# Side-chain choices in a minibinder against IF-3

The target is translation initiation factor IF-3 from the Parcubacteria group. Its binding site spans strands, loops and helices, mixing charged side chains with hydrophobic patches.

Target sequence: MHKRYRINEYIRITPIRVVDENGENLGVIETAEALKTARERGLDLIEISPTANPPVCKIMDFGKFKYEREKGDRERGRGKKKEPELKELRIGFTTGKGDLARTAEKAKEFLERGDKVRISMRLRGREKAHGSLAMEKFKEFLEYIPIVHRLESPPKRFPQGISTVIVKE

Starting 84-residue minibinder: GGGELDDDDRELEREMKEQDEAEAKELIARLAAGIDNIKSVTLEQFEELRAAAKKFIGNSKNKDAAAEVREVLEEYEMVFKHAQ

Backbone model:
């Protein structure tokens, strides 16, 4: 996925939160003021977080900014082969013991390799009315996995299911 | 349906991405508040918020939300380092 950033005059919102090229917080200032500062330094004003309120912007040469982001992406994408991957496994509300055992063994294998595992349980139709039982079954499955592990977050309930991420202890 | 996502699976994925988007907004607000008040941020507070953001980034199914949290986290880290 290719990121697109608003820069310079394309940043229409004012005021904005600005961090300069040296990591100094310039504070929440008018966009016109930030643009003037960037131009005086021969740099660009880059909107890095439009969803913040006010938006977060950085003063930096845009070419350098893109290079550094692309370099970071290549290093993560090249993935030192030792970096954890996020594996996904699914169970159902009515999944039988044999299938649960197979899924639990897969979870153990992924965890032994140092990967993170997202476990999800989908709920269908009338099963959605049994949220407490679904959560109990979900937690029972997590305990069934034959390797010591911990939750990175508590199981989250959604209308359509339950999900959590586990890692090796 | 064995290996393919069906409509219920796609709905769960959508729900998880929506929840991640809301969580990302909350983390971004916390990171931005930290940038605003960096001189008041202790090392313990810095490390706690950084860890929470990194955990979100590693666990999110919403790649756009994760990327935006990563952007703000990098600035938070840079501002904290500069203020030392």

All structures and binding effects here are computed, and confirming them would take experiments. Each variant carries mutations in the binder and is ranked against the parent sequence, the best design so far.

## Glutamine in place of Ala32

How does a longer, polar side chain fare here in helix 1?

Prediction: It is strongly disfavored by the calculation. Ala32 rests against the target's Arg17, and the variant cannot be placed reliably, possibly because glutamine lacks room.

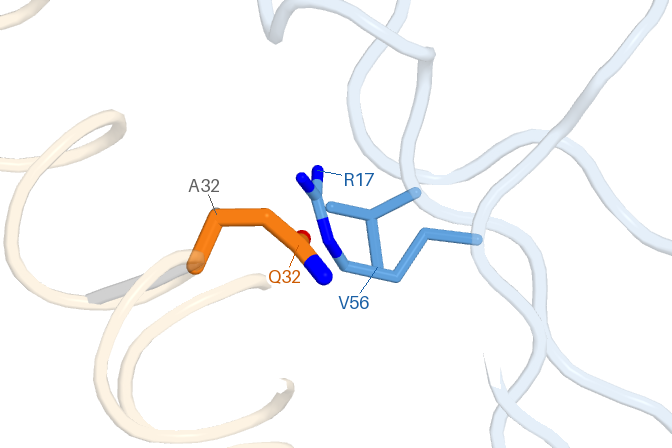
Glutamine (orange) in place of Ala32 (gray), overlaid on the parent pose near target Arg17 and Val56 (blue). Here and below, any dashes link polar atoms that lie close in one sampled model; only those that persist from model to model count as bonds in the text.

## Methionine in place of Glu11

What follows when this helix 1 acid becomes hydrophobic?

Prediction: Predicted affinity decreases sharply. Glu11 lies against the target's Gln160, whose surroundings may prefer a polar partner, though no dependable complex emerges to show this.

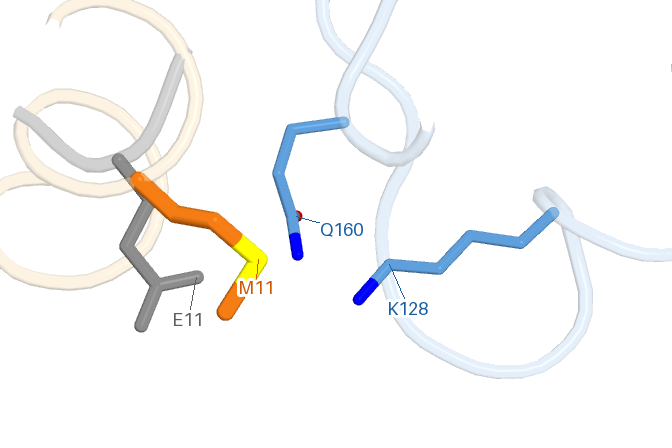
Methionine in place of Glu11, overlaid on the parent pose near target Lys128 and Gln160.

## Valine in place of Ile28

Does one carbon fewer matter here in helix 1?

Prediction: The variant underperforms in silico. Both side chains touch the target's Ala52, but valine may fill the space less well. Elsewhere, binder Asp8 loses its salt bridge to target Arg124.

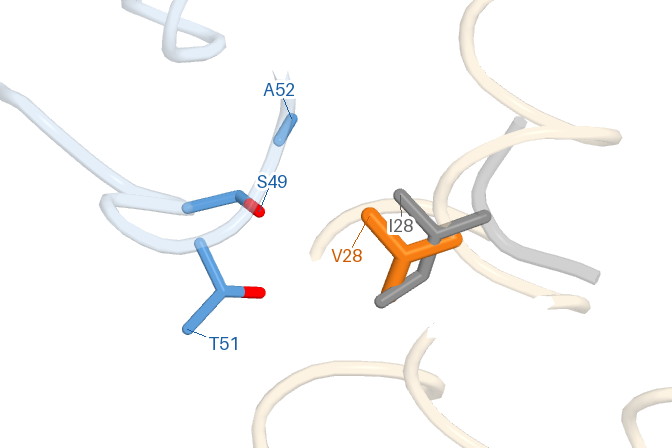
Valine in place of Ile28, near target Ser49, Thr51 and Ala52.

## Serine in place of Gln19, aspartate in place of Glu71

What comes of shortening side chains in helices 1 and 3 together?

Prediction: The predicted effect is strongly negative, with no trustworthy binding geometry. In the parent sequence, Gln19 meets target Phe158, while Glu71 hydrogen-bonds to target Tyr5 and pairs with Arg69. Shorter replacements may reach less well, but neither can be blamed alone.

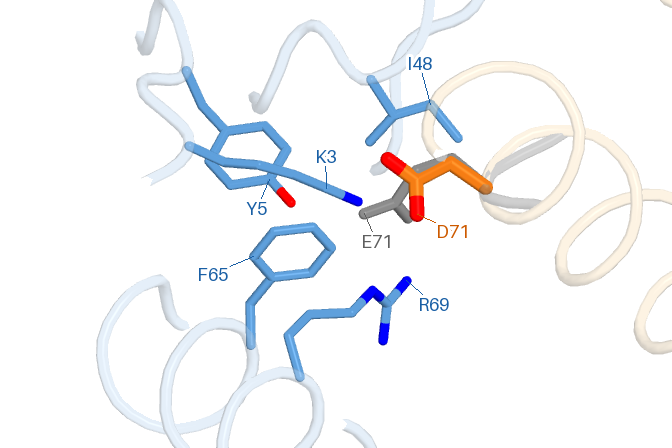
Aspartate in place of Glu71, overlaid on the parent pose near target Tyr5 and Arg69.

## Histidine in place of Val72

How does helix 3 respond to a polar ring here?

Prediction: The mutation is predicted to be highly deleterious. Val72 only grazes the target's Ser49 and Val56. Histidine may crowd them, although the variant's placement is uncertain.

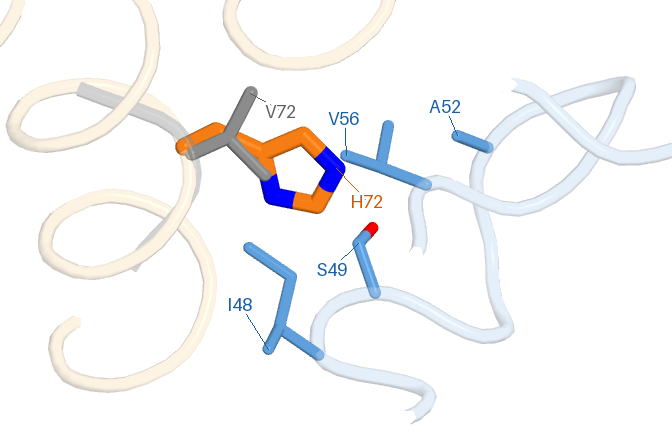
Histidine in place of Val72, overlaid on the parent pose near target Ser49 and Val56.

## Methionine in place of Ala32

What does a flexible, nonpolar side chain do at this helix 1 position?

Prediction: It underperforms badly in silico, yielding no convincing complex. Since polar and nonpolar replacements both fare poorly, alanine's small size probably matters beside target Arg17.

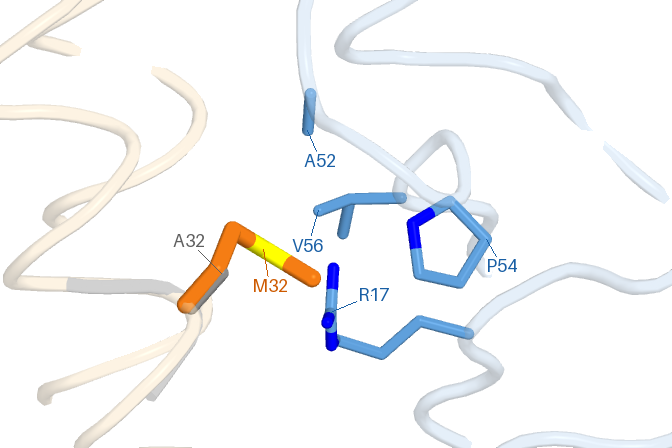
Methionine in place of Ala32, overlaid on the parent pose near target Arg17 and Val56.

## Glutamine in place of Glu15, aspartate in place of Glu71

What if a helix 1 acid is neutralized and a helix 3 acid shortened?

Prediction: The pair is heavily disfavored by the calculation. Glu15 originally touches the target's Phe158, Pro159 and Gln160, while binder Glu71 bonds with target Tyr5 and Arg69. Without a reliable structure, the cause of the decline stays unresolved.

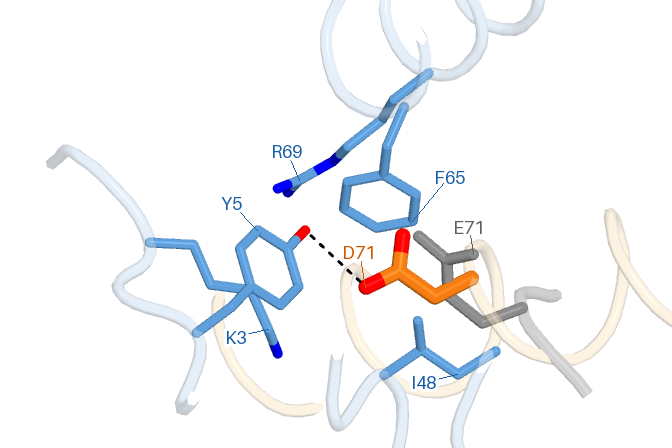
Aspartate in place of Glu71, near target Tyr5, Ile48 and Arg69.

## Histidine in place of Asn59

How does a ring compare with this helix 2 amide?

Prediction: Predicted affinity decreases greatly. Asn59 hydrogen-bonds to the target's Lys116 and Glu152, and through its backbone to Arg118. Histidine gives no credible arrangement, perhaps because it cannot match that geometry.

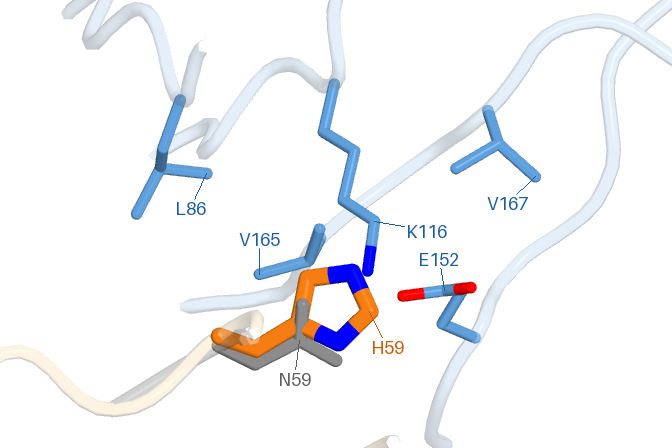
Histidine in place of Asn59, overlaid on the parent pose near target Lys116 and Glu152.

## Methionine in place of Glu68

What happens when this helix 3 position turns nonpolar?

Prediction: A large negative effect is predicted, and the binding mode becomes uncertain. Glu68 hydrogen-bonds to the target's Ser49 and Thr51, including the latter's backbone. Methionine presumably cannot replace those bonds.

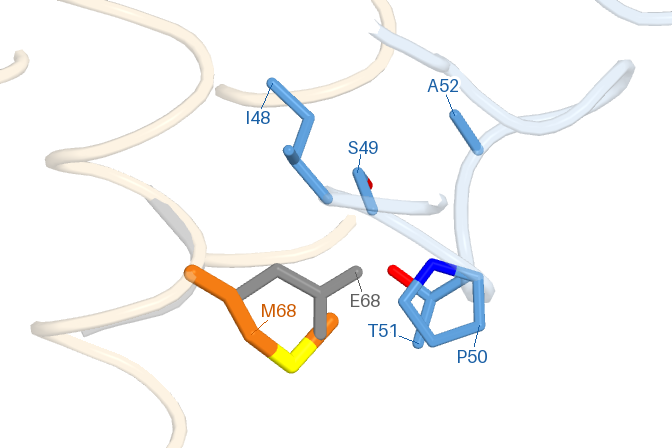
Methionine in place of Glu68, overlaid on the parent pose near target Ser49 and Thr51.

## Arginine in place of both Asn59 and Glu71

How do added positive charges in helices 2 and 3 fare?

Prediction: The variant underperforms severely in silico and cannot be positioned with confidence. Arginine might disrupt Asn59's bonds to target Lys116 and Glu152, or repel target Arg69 from position 71. The two effects cannot be separated.

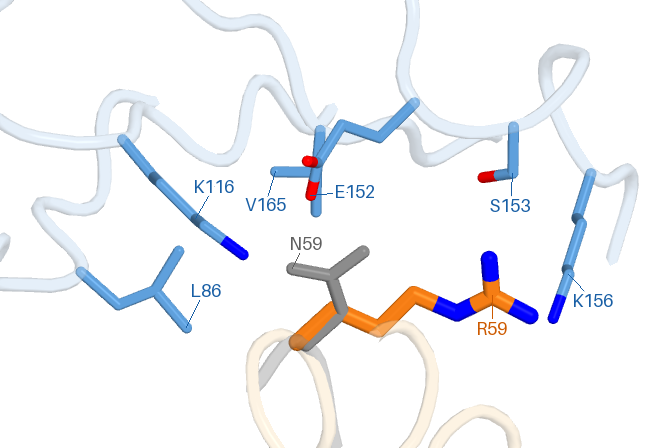
Arginine in place of Asn59, overlaid on the parent pose near target Lys116 and Glu152.

## Asparagine in place of Glu13, leucine in place of Glu75

What results from removing these acids from helices 1 and 3?

Prediction: The variant outperforms in silico and becomes the parent sequence. Glu13 sits near the target's like-charged Glu88, whereas Asn13 hydrogen-bonds to target Arg90. Leu75 gives up a salt bridge to target Lys58 but still lies against Val19, Ile48 and Lys58. Reduced repulsion, a better hydrophobic match or both could be responsible.

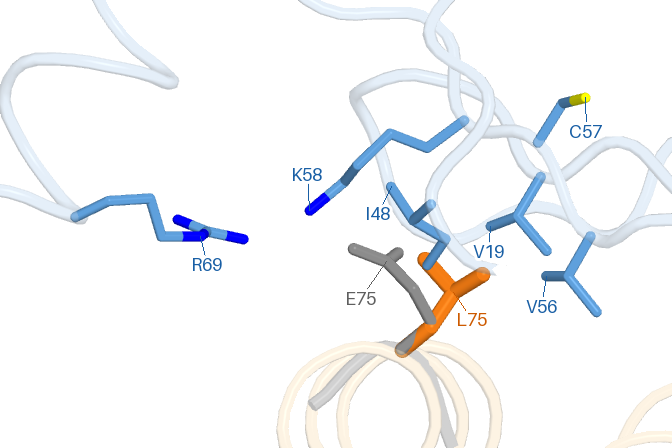
Leucine in place of Glu75, near target Val19, Ile48 and Lys58.

## Valine in place of Glu71

What does a short, branched side chain do here in helix 3?

Prediction: It is predicted to be neutral and is not kept. Valine loses the bonds to target Tyr5 and Arg69 but still touches Ile48, Phe65 and Arg69, suggesting that nonpolar contact can compensate.

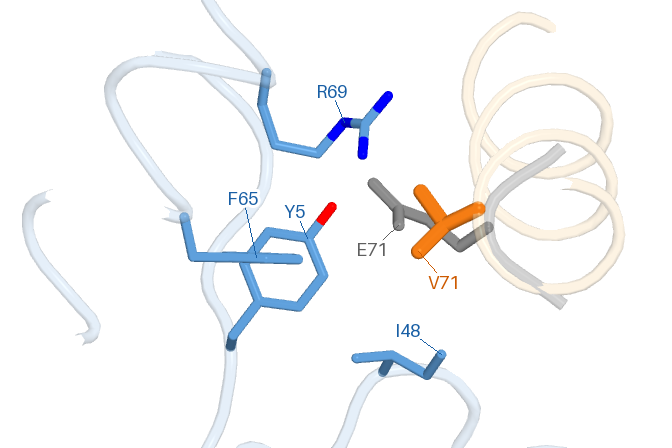
Valine in place of Glu71, near target Ile48, Phe65 and Arg69.

## Glutamine in place of Ile35, tyrosine in place of Ser60

How do a helix 1 amide and an aromatic loop residue fare together?

Prediction: Predicted affinity barely changes, so the parent sequence stays. Gln35 retains the backbone hydrogen bond to target Asn25 while its packing shifts to Val19. Tyr60 leans on target Leu86, which serine only brushes. Losses elsewhere, including binder Lys55's hydrogen bond to target Glu152, may offset the gains.

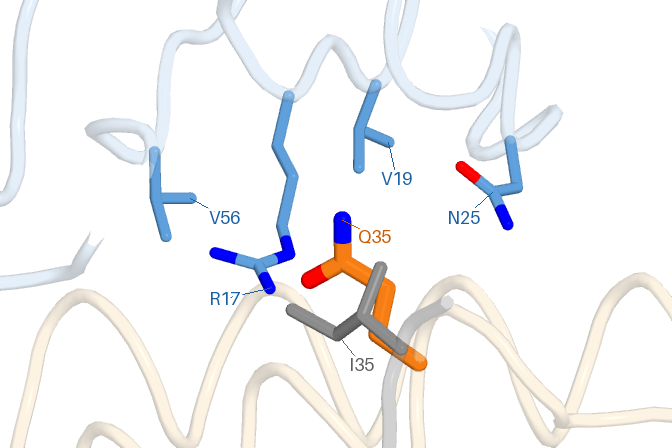
Glutamine in place of Ile35, near target Val19 and Asn25.

## Glutamine in place of Glu15

What does neutralizing this helix 1 acid do by itself?

Prediction: The predicted effect is positive, and the mutation is carried forward. Gln15 preserves the contacts with target Phe158, Pro159 and Gln160, including the hydrogen bond to Gln160's backbone. Binder Asp8 also gains a hydrogen bond to target Gln160. An amide may suit this spot because it is cheaper to bury than a charge.

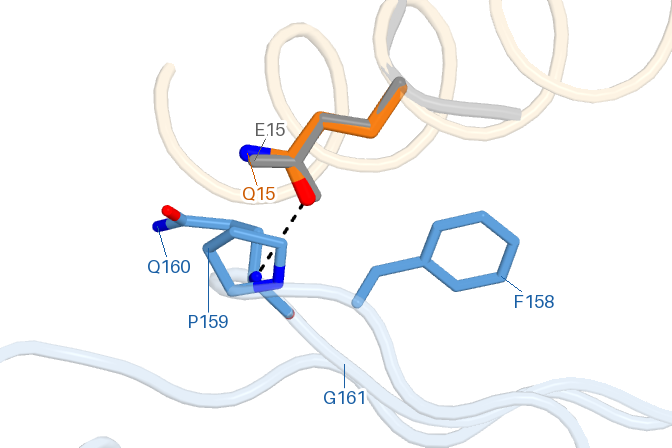
Glutamine in place of Glu15, near target Phe158, Pro159 and Gln160.

## Aspartate in place of Glu71

How does the shorter helix 3 acid fare in the current parent sequence?

Prediction: The calculation is essentially indifferent, so Glu71 stays. Aspartate keeps the bonds to target Tyr5 and Arg69, adds a salt bridge to Lys3 and loses contact with Phe65. Binder Gln15 and Asp71 are thus tolerated alongside Asn13 and Leu75 but strongly disfavored without them, a difference the contacts do not explain.

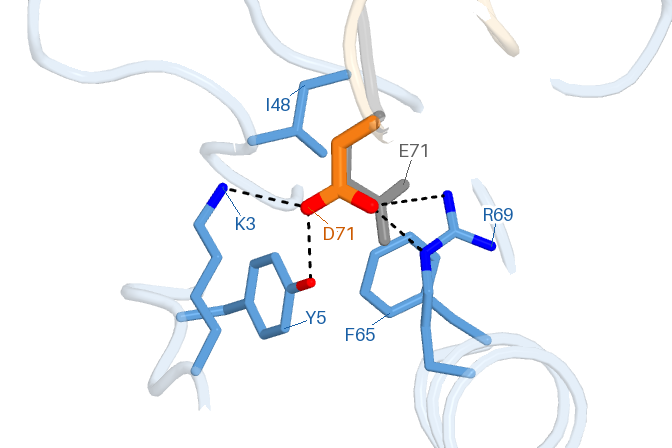
Aspartate in place of Glu71, near target Lys3, Tyr5 and Arg69.

## Isoleucine in place of Gln15

What if this helix 1 position becomes hydrophobic?

Prediction: The mutation is predicted to be neutral and is not adopted. Isoleucine still touches target Phe158 and Gln160 but loses the Pro159 contact and the backbone hydrogen bond. Being uncharged may matter more here than forming that bond.

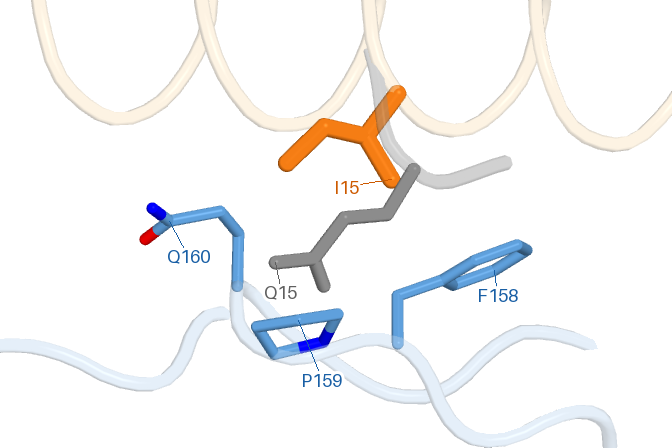
Isoleucine in place of Gln15, near target Phe158, Pro159 and Gln160.

## The resulting design

The best design has asparagine in place of Glu13, glutamine in place of Glu15 and leucine in place of Glu75. It far outperforms the start in silico, with a confidently modelled interface.

Final sequence: GGGELDDDDRELNRQMKEQDEAEAKELIARLAAGIDNIKSVTLEQFEELRAAAKKFIGNSKNKDAAAEVREVLELYEMVFKHAQ

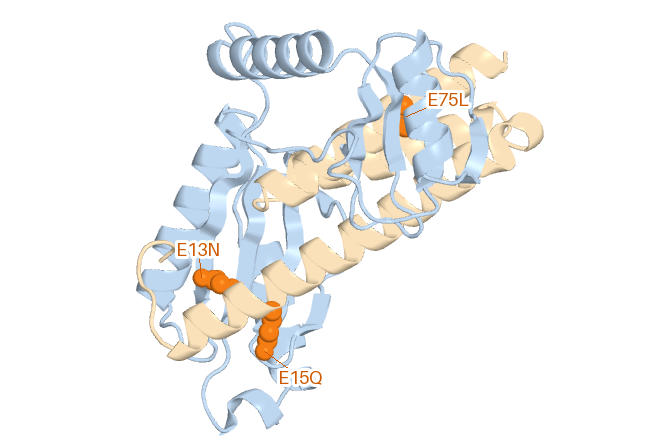
The final complex, with the target pale blue, the binder pale orange and side chains that differ from the start as orange spheres.

## What this target wants from a binder

The predictions favor keeping two polar anchors: binder Asn59 against target Lys116 and Glu152, and binder Glu68 against target Ser49 and Thr51. They also favor retaining the binder's acidic Glu11, hydrophobic Ile28, and compact Ala32 and Val72.

Uncharged residues are preferred at binder position 15, beside target Phe158. Polar Asn13 near target Arg90 and hydrophobic Leu75 against target Val19 and Ile48 are favored as a pair. With that pair present, position 71 tolerates glutamate, aspartate or valine.

The calculations argue against added bulk at binder positions 32 and 72, a shorter side chain at 28, methionine at 11 or 68, and histidine at 59. Combinations need their own evaluation, since the same mutations can fare differently in another parent sequence.